The target is a bacterial peptidyl-prolyl cis-trans isomerase.

Target sequence: MRILSALAFALASAVPSAQTPAPAKLPAPPDVAAPPADATKTVSGLATKVITPGTGKDHPAKDDVVTVHYTGWKTDGTMFDSSVARGKPSSFGVARVIAGFGEGLQLMVPGEKRRLWIPEALAYKGQREPKGMLVFDVQLIDIPTHAPPDVKAPPTDAKKTASGLAYRMLQQGTGGRHPRSNSQVQVHYTGWTTDGKMFDSSVVRGQPAEFALDGVIAGWTEGLQLMFEGEKTRFWIPEKLAYGGKQAPYGLLVFDVELLKIQ

Starting nanobody, numbered sequentially along the chain: QVQLQESGGGLVQPGGSLRLSCAASGSISSFLAVGWYRQVPGKERELVATIFRANPTSFADSARGRFTISRGNAKNTVYLQMNNLKPEDTAVYYCWSLKDLKPSDSTWGQGTQVTVSS

Computed backbone of the complex, before any changes:
Amino acid sequence: MRILSALAFALASAVPSAQTPAPAKLPAPPDVAAPPADATKTVSGLATKVITPGTGKDHPAKDDVVTVHYTGWKTDGTMFDSSVARGKPSSFGVARVIAGFGEGLQLMVPGEKRRLWIPEALAYKGQREPKGMLVFDVQLIDIPTHAPPDVKAPPTDAKKTASGLAYRMLQQGTGGRHPRSNSQVQVHYTGWTTDGKMFDSSVVRGQPAEFALDGVIAGWTEGLQLMFEGEKTRFWIPEKLAYGGKQAPYGLLVFDVELLKIQ
Amino acid sequence: QVQLQESGGGLVQPGGSLRLSCAASGSISSFLAVGWYRQVPGKERELVATIFRANPTSFADSARGRFTISRGNAKNTVYLQMNNLKPEDTAVYYCWSLKDLKPSDSTWGQGTQVTVSS
Repeated sequence: MRILSALAFALASAVPSAQTPAPAKLPAPPDVAAPPADATKTVSGLATKVITPGTGKDHPAKDDVVTVHYTGWKTDGTMFDSSVARGKPSSFGVARVIAGFGEGLQLMVPGEKRRLWIPEALAYKGQREPKGMLVFDVQLIDIPTHAPPDVKAPPTDAKKTASGLAYRMLQQGTGGRHPRSNSQVQVHYTGWTTDGKMFDSSVVRGQPAEFALDGVIAGWTEGLQLMFEGEKTRFWIPEKLAYGGKQAPYGLLVFDVELLKIQ
Repeated sequence: QVQLQESGGGLVQPGGSLRLSCAASGSISSFLAVGWYRQVPGKERELVATIFRANPTSFADSARGRFTISRGNAKNTVYLQMNNLKPEDTAVYYCWSLKDLKPSDSTWGQGTQVTVSS
């Protein structure tokens, strides 16, 4: 009886590869069969090894979103998934991935590459393919829900409006029109206070938010009218353009806003 | 619009503890912020403690280290645990919520009196 049919049917799930080249098959690491003696084992039974040290200082928390490159193999060396093979990083909520992967992410810092040997109990628990221990190489690229490095104050190259609103484009939009002050908009956003604490995020919730611009804080009403669809922009919103010191959140507020749609 | 009802206020000796409760008429678990303010007569209302939707807590300097804020098991409750109370903590305490980024989405309770005997 040939075992190749189970693995072949996993490879046959390669999405529309009939119209595009099949994703590159990445070779398994030499220690794919079992964690090596120099791997660190956590109390949960997760085994890990740092492959490339990171340059960041902060670890993802359970409520964070991360951007990674990853490749996953079964212990026989068969690749079952890879963002590297797709040519584009993937973003995940730390709480929404299999338990061993999420635990492994929380040990990492940005820039780090780490190998994970994830016992079946911390993966799919035998309830679906792939079964058994899973082995991942994971590179943590970014934690987009973490405060930006310029959260304390606008950088010197930020633009500033007459009201005192400061902003800096992070991603150019593709649209050709701006919202008006009474527009309905769909956005992804994250907001921080200047101490770097995130107080709100549609990215963490995993779905866009919708707002009428004529009722939100004044810094949003003004700021989003400067944007095009597809644009992502950081705003530093003085307290007078936020809640005016009358209620929390207080002080300068920093938002990253992606304008998804003008409705 | 949710309605907020405070309870648990009263008279306490210095160094004592009180736990304030806020019951909302509906779920506030998805609100941008929930928390507690207080007001001494003749002064402006001031923040004591807040829980934001992304789940960080924030405290006034006067409350930090002595007070904690938490959600109840039900999605409609918020608690303020006040320890090591001082006479200057005497005030009316208000539960407060902010549903979303609109300033007009804020709602206040009626208040509960806390009195710390001198």

All structures here are computed, as is every verdict on whether a swap strengthens, weakens or preserves binding; nothing is measured.

## Mutant 1: F52L+R53D+S106T

In the binder's CDR2, F52 rests against target F199, A248 and P249. Binder R53 forms a salt bridge with target D200 and hydrogen bonds with Y189 and the F199 backbone, but lies near the positive R205. S106, in CDR3, only grazes target Q247.

Consider F52L+R53D+S106T: relative to the starting design, predicted affinity is lowered. The mutant cannot be placed reliably on the target. Losing an aromatic ring or putting an acid near target D200 could hurt, but the effects cannot be separated.

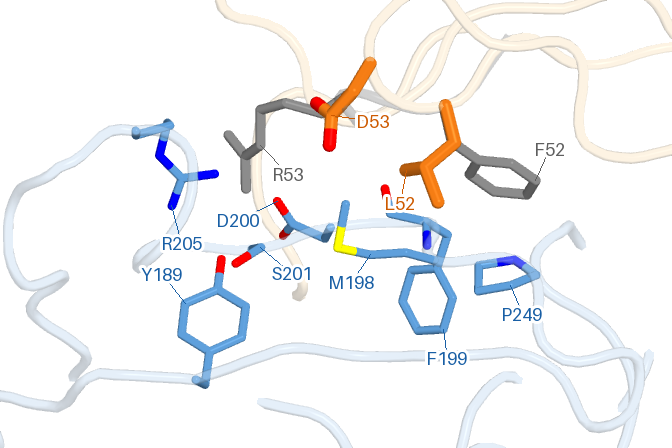
R53D and F52L, overlaid on the earlier pose near target F199, D200, R205 and P249, with old side chains gray, new ones orange and target residues blue. These views use one predicted model apiece and draw its polar contacts as dashes; the description keeps to bonds found in a majority of the models.

## Mutant 2: L32Y

L32Y changes a CDR1 leucine that leans on target D200. Introducing it decreases the binder's predicted affinity. No trustworthy pose emerges, so we can only guess that tyrosine's rigid ring fits this space poorly.

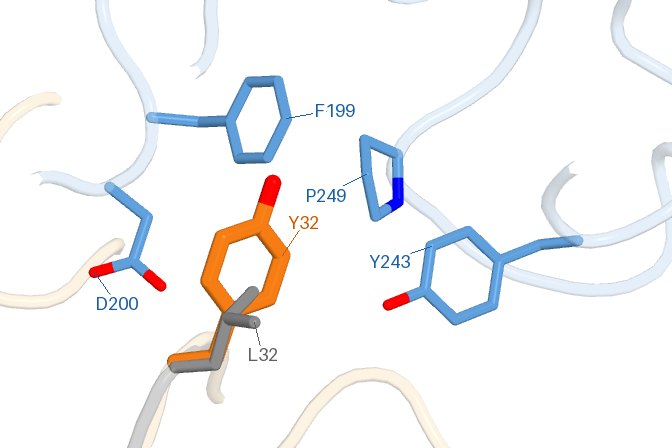
L32Y, overlaid on the earlier pose beside target F199, D200, Y243 and P249.

## Mutant 3: P103W

Binder P103, in CDR3, nestles against target I217 and Y243. The binder with P103W is predicted to underperform the starting design. Its placement is uncertain, but tryptophan is much bulkier and lacks proline's backbone restraint, either of which could unsettle the loop.

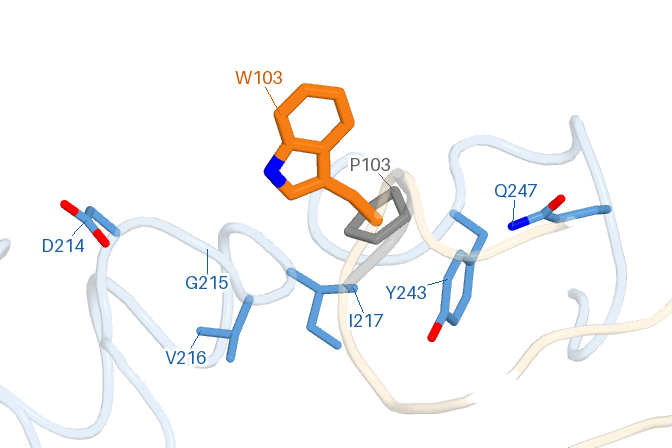
P103W near target V216, I217 and Y243.

## Mutant 4: L101I

Binder L101 reaches from CDR3 into a hydrophobic pocket lined by target Y189, F211, V216, W220 and F255, while its backbone hydrogen-bonds to Y243. Once L101I is in the sequence, affinity is expected to be lower.

Again the pose is unresolved. Isoleucine matches leucine in size but branches closer to the backbone, which suggests that the pocket selects for shape as well as hydrophobicity.

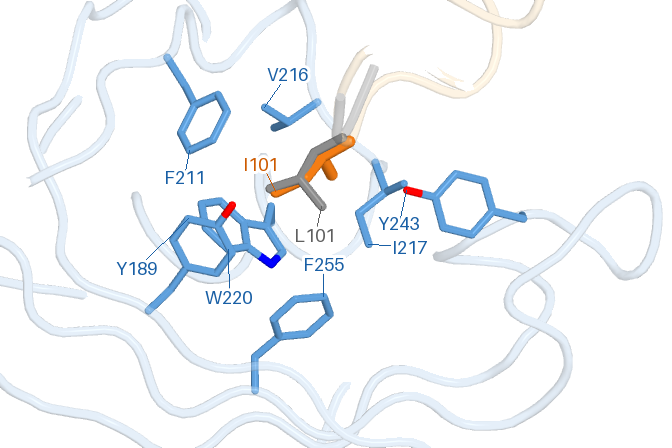
L101I by target Y189, F211, V216, W220 and F255.

## Mutant 5: P56S

Binder P56, in CDR2, makes only glancing contact with target M198 and F199. With P56S, predicted affinity is raised relative to the starting design.

The serine hydrogen-bonds to the backbone of target M198, which proline's side chain cannot do. That gain apparently outweighs a lost hydrogen bond between binder W96 and target Q247. This mutant becomes the current lead.

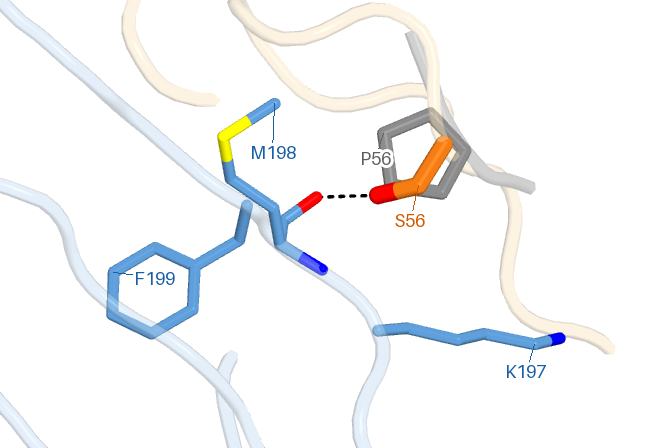
P56S beside target K197, M198 and F199.

## Mutant 6: I28V+R53Y+S58Q

Neither binder I28 (CDR1) nor S58 (CDR2) touches the target consistently, while R53 still sits between target D200 and R205. Introducing I28V+R53Y+S58Q greatly increases predicted affinity, and all three swaps enter the current lead.

V28 still makes no lasting contact. Y53 gives up arginine's salt bridge and hydrogen bonds, and lies against target R205 without repelling it. Q58 reaches target P249 and Y250, hydrogen-bonding to the Y250 backbone. Elsewhere, the backbone of binder S30 gains a hydrogen bond to target R205, that of T57 loses one to K197, and binder D100 no longer sits close to target D200. Charge relief and glutamine's reach are plausible contributors, though no swap can be credited alone.

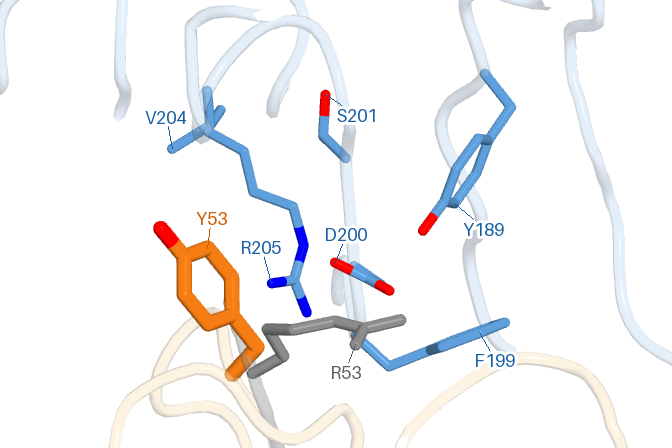
R53Y among target Y189, F199, D200 and R205.

## Mutant 7: F52Y

F52Y adds a hydroxyl to the binder ring that meets target F199, A248 and P249. This mutant is predicted to fall far short of the current lead.

Y52 keeps those neighbors, but binder T50 loses target A248, and Q58 loses both its P249 contact and its bond to the Y250 backbone. The hydroxyl may crowd this largely nonpolar patch and displace nearby side chains.

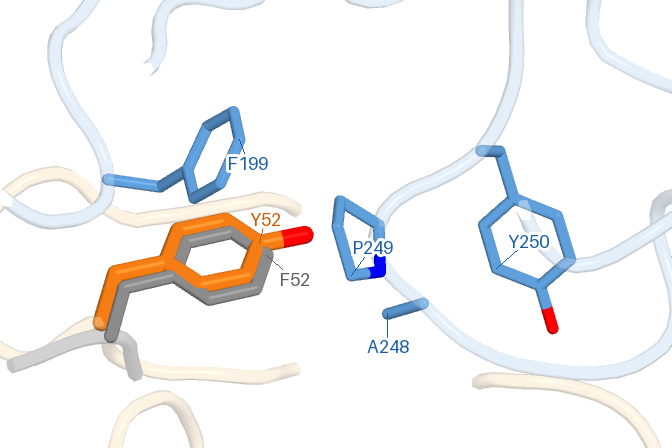
F52Y against target F199, A248, P249 and Y250.

## Mutant 8: F52S+S56R+L101F

Binder F52 covers the target's F199 patch, S56 touches K197 and bonds to the M198 backbone, and L101 fills the hydrophobic pocket. Once F52S+S56R+L101F is in the sequence, modelled affinity is much lower.

No dependable pose is found. Serine could leave a cavity, arginine could repel target K197, and phenylalanine could overfill the pocket, but the blame cannot be apportioned.

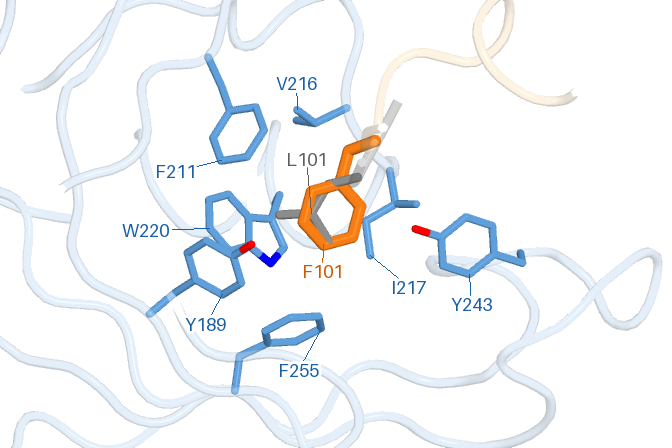
L101F, overlaid on the earlier pose among target Y189, F211, W220 and F255.

## Mutant 9: F52L+S56V+Q58S

Consider F52L+S56V+Q58S, which replaces the binder's ring against target F199 and its side chains bonded to the backbones of M198 and Y250. Relative to the current lead, predicted affinity is sharply lowered.

The binding geometry is unclear. Valine has no hydroxyl and serine lacks glutamine's reach, so several CDR2 contacts may be weakened together.

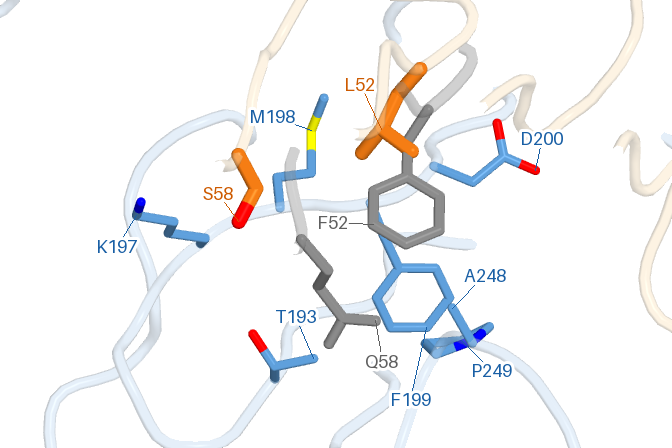
F52L and Q58S near target M198, F199, A248 and P249.

## Mutant 10: S56G

S56G removes the binder side chain that touches target K197 and bonds to the M198 backbone. Introducing it decreases predicted affinity steeply, and leaves no convincing pose. Glycine may loosen the loop, and like the original proline it has no hydroxyl, supporting the idea that serine's hydrogen bond matters.

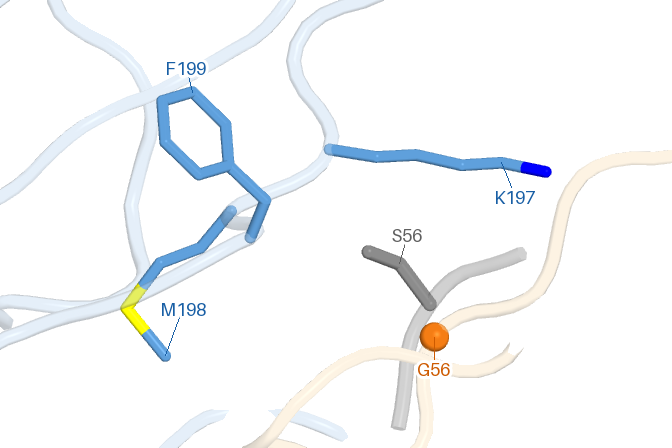
S56G, overlaid on the earlier pose beside target K197, M198 and F199.

## Mutant 11: Y53M

Binder Y53 lies along target R205. The binder with Y53M roughly matches the current lead in predicted affinity.

Methionine touches target D200, S201, V204 and R205, and its backbone pairs with that of F199. These extra contacts bring no clear advantage, but the tie suggests that an aromatic ring is optional here. The lead keeps Y53.

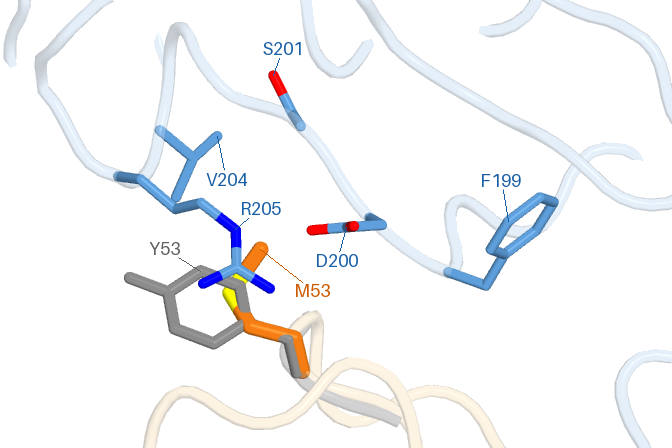
Y53M alongside target F199, D200, V204 and R205.

## Mutant 12: D100N

Binder D100, in CDR3, sits against target F211. Once D100N is in the sequence, affinity is predicted to be higher, and this mutant becomes the current lead.

Asparagine touches the same residue, so the contacts do not explain the gain. A neutral amide may be cheaper than a carboxylate to shield from water beside an aromatic ring.

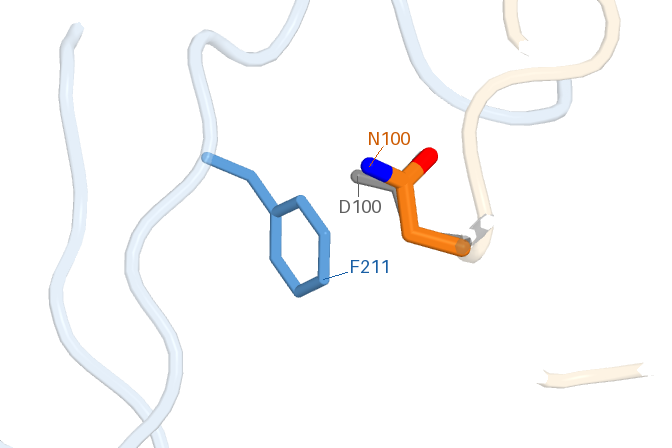
D100N next to target F211.

## Mutant 13: L32R

In the current lead, binder L32 touches target D200 and P249. With L32R, computed affinity is lowered.

Arginine forms a salt bridge with target D200, but approaches the positive R205 and leaves P249. Hydrogen bonds from the backbones of binder S30 and Y53, to target R205 and F199 respectively, also disappear. The salt bridge seemingly cannot repay these costs. Together with L32Y, this suggests a preference for a modest aliphatic side chain.

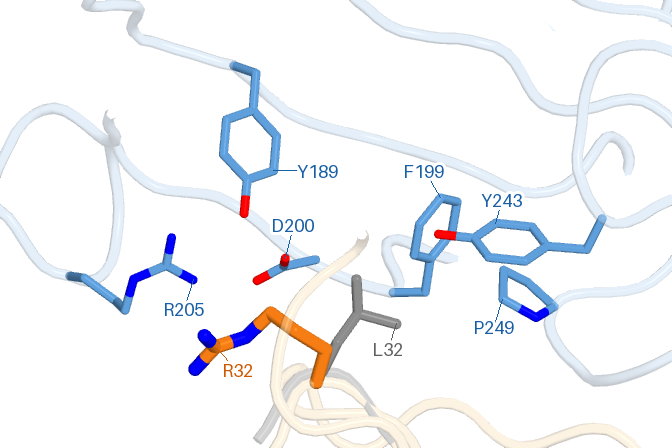
L32R near target D200, R205 and P249.

## Mutant 14: F52L

F52L now comes alone, replacing the binder ring that spans target F199, A248 and P249. Introducing it decreases predicted affinity.

Leucine retains target F199 and P249 but loses A248, and new contacts from binder Y37 and Y53 do not compensate. With tyrosine also faring worse, the site appears to want phenylalanine's broad, wholly nonpolar surface.

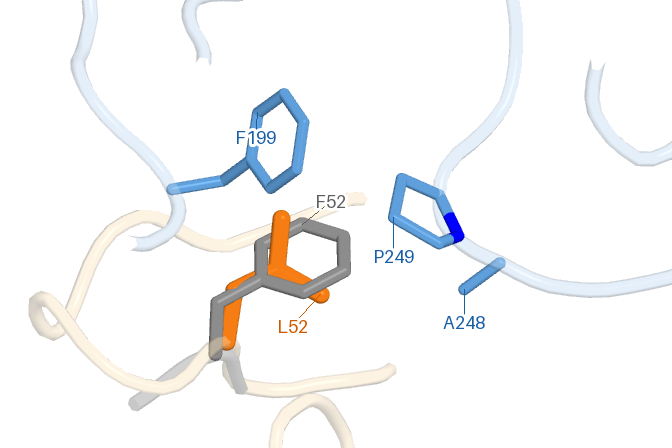
F52L by target F199, A248 and P249.

## Mutant 15: L98R

Binder L98, in CDR3, rests on target Y243. The binder with L98R is expected to bind about as well as the current lead.

Arginine keeps that contact and hydrogen-bonds to target Y243, Q247 and the A248 backbone, while binder L32 loses target P249. The cost of stripping water from a charged group may cancel the new bonds. The lead keeps L98.

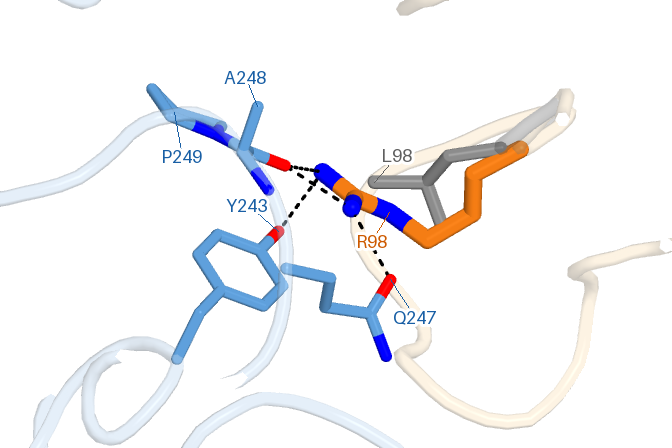
L98R near target Y243, Q247 and A248.

## What this target wants

The best design carries I28V+R53Y+P56S+S58Q+D100N. Its interface is modelled with confidence, and it is predicted to bind far better than the starting nanobody.

Final sequence: QVQLQESGGGLVQPGGSLRLSCAASGSVSSFLAVGWYRQVPGKERELVATIFYANSTQFADSARGRFTISRGNAKNTVYLQMNNLKPEDTAVYYCWSLKNLKPSDSTWGQGTQVTVSS

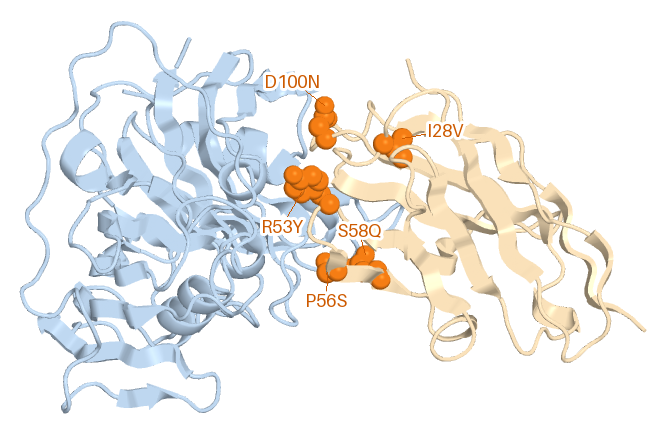
The final complex, with the target pale blue, the binder pale orange and side chains that differ from the start as orange spheres.

The predictions favor two hydrophobic anchors on the binder: L101 in the pocket of target Y189, F211, W220 and F255, and F52 against target F199, A248 and P249. Binder L32 and P103 are worth keeping alongside them. Framework Y37 and CDR3 W96 also engage the target's Q247–Y250 loop, though neither was varied.

Around the anchors, the models favor neutral polar side chains on the binder: serine at 56 and probably glutamine at 58, both bonding to target backbone, and asparagine at 100. Position 53 accepts tyrosine or methionine, and 98 leucine or arginine.

The predictions argue against reshaping either anchor, even conservatively, against large rings at binder positions 32 and 103, and against glycine at 56. They also discourage reaching for target D200 with a positive charge that lands beside R205.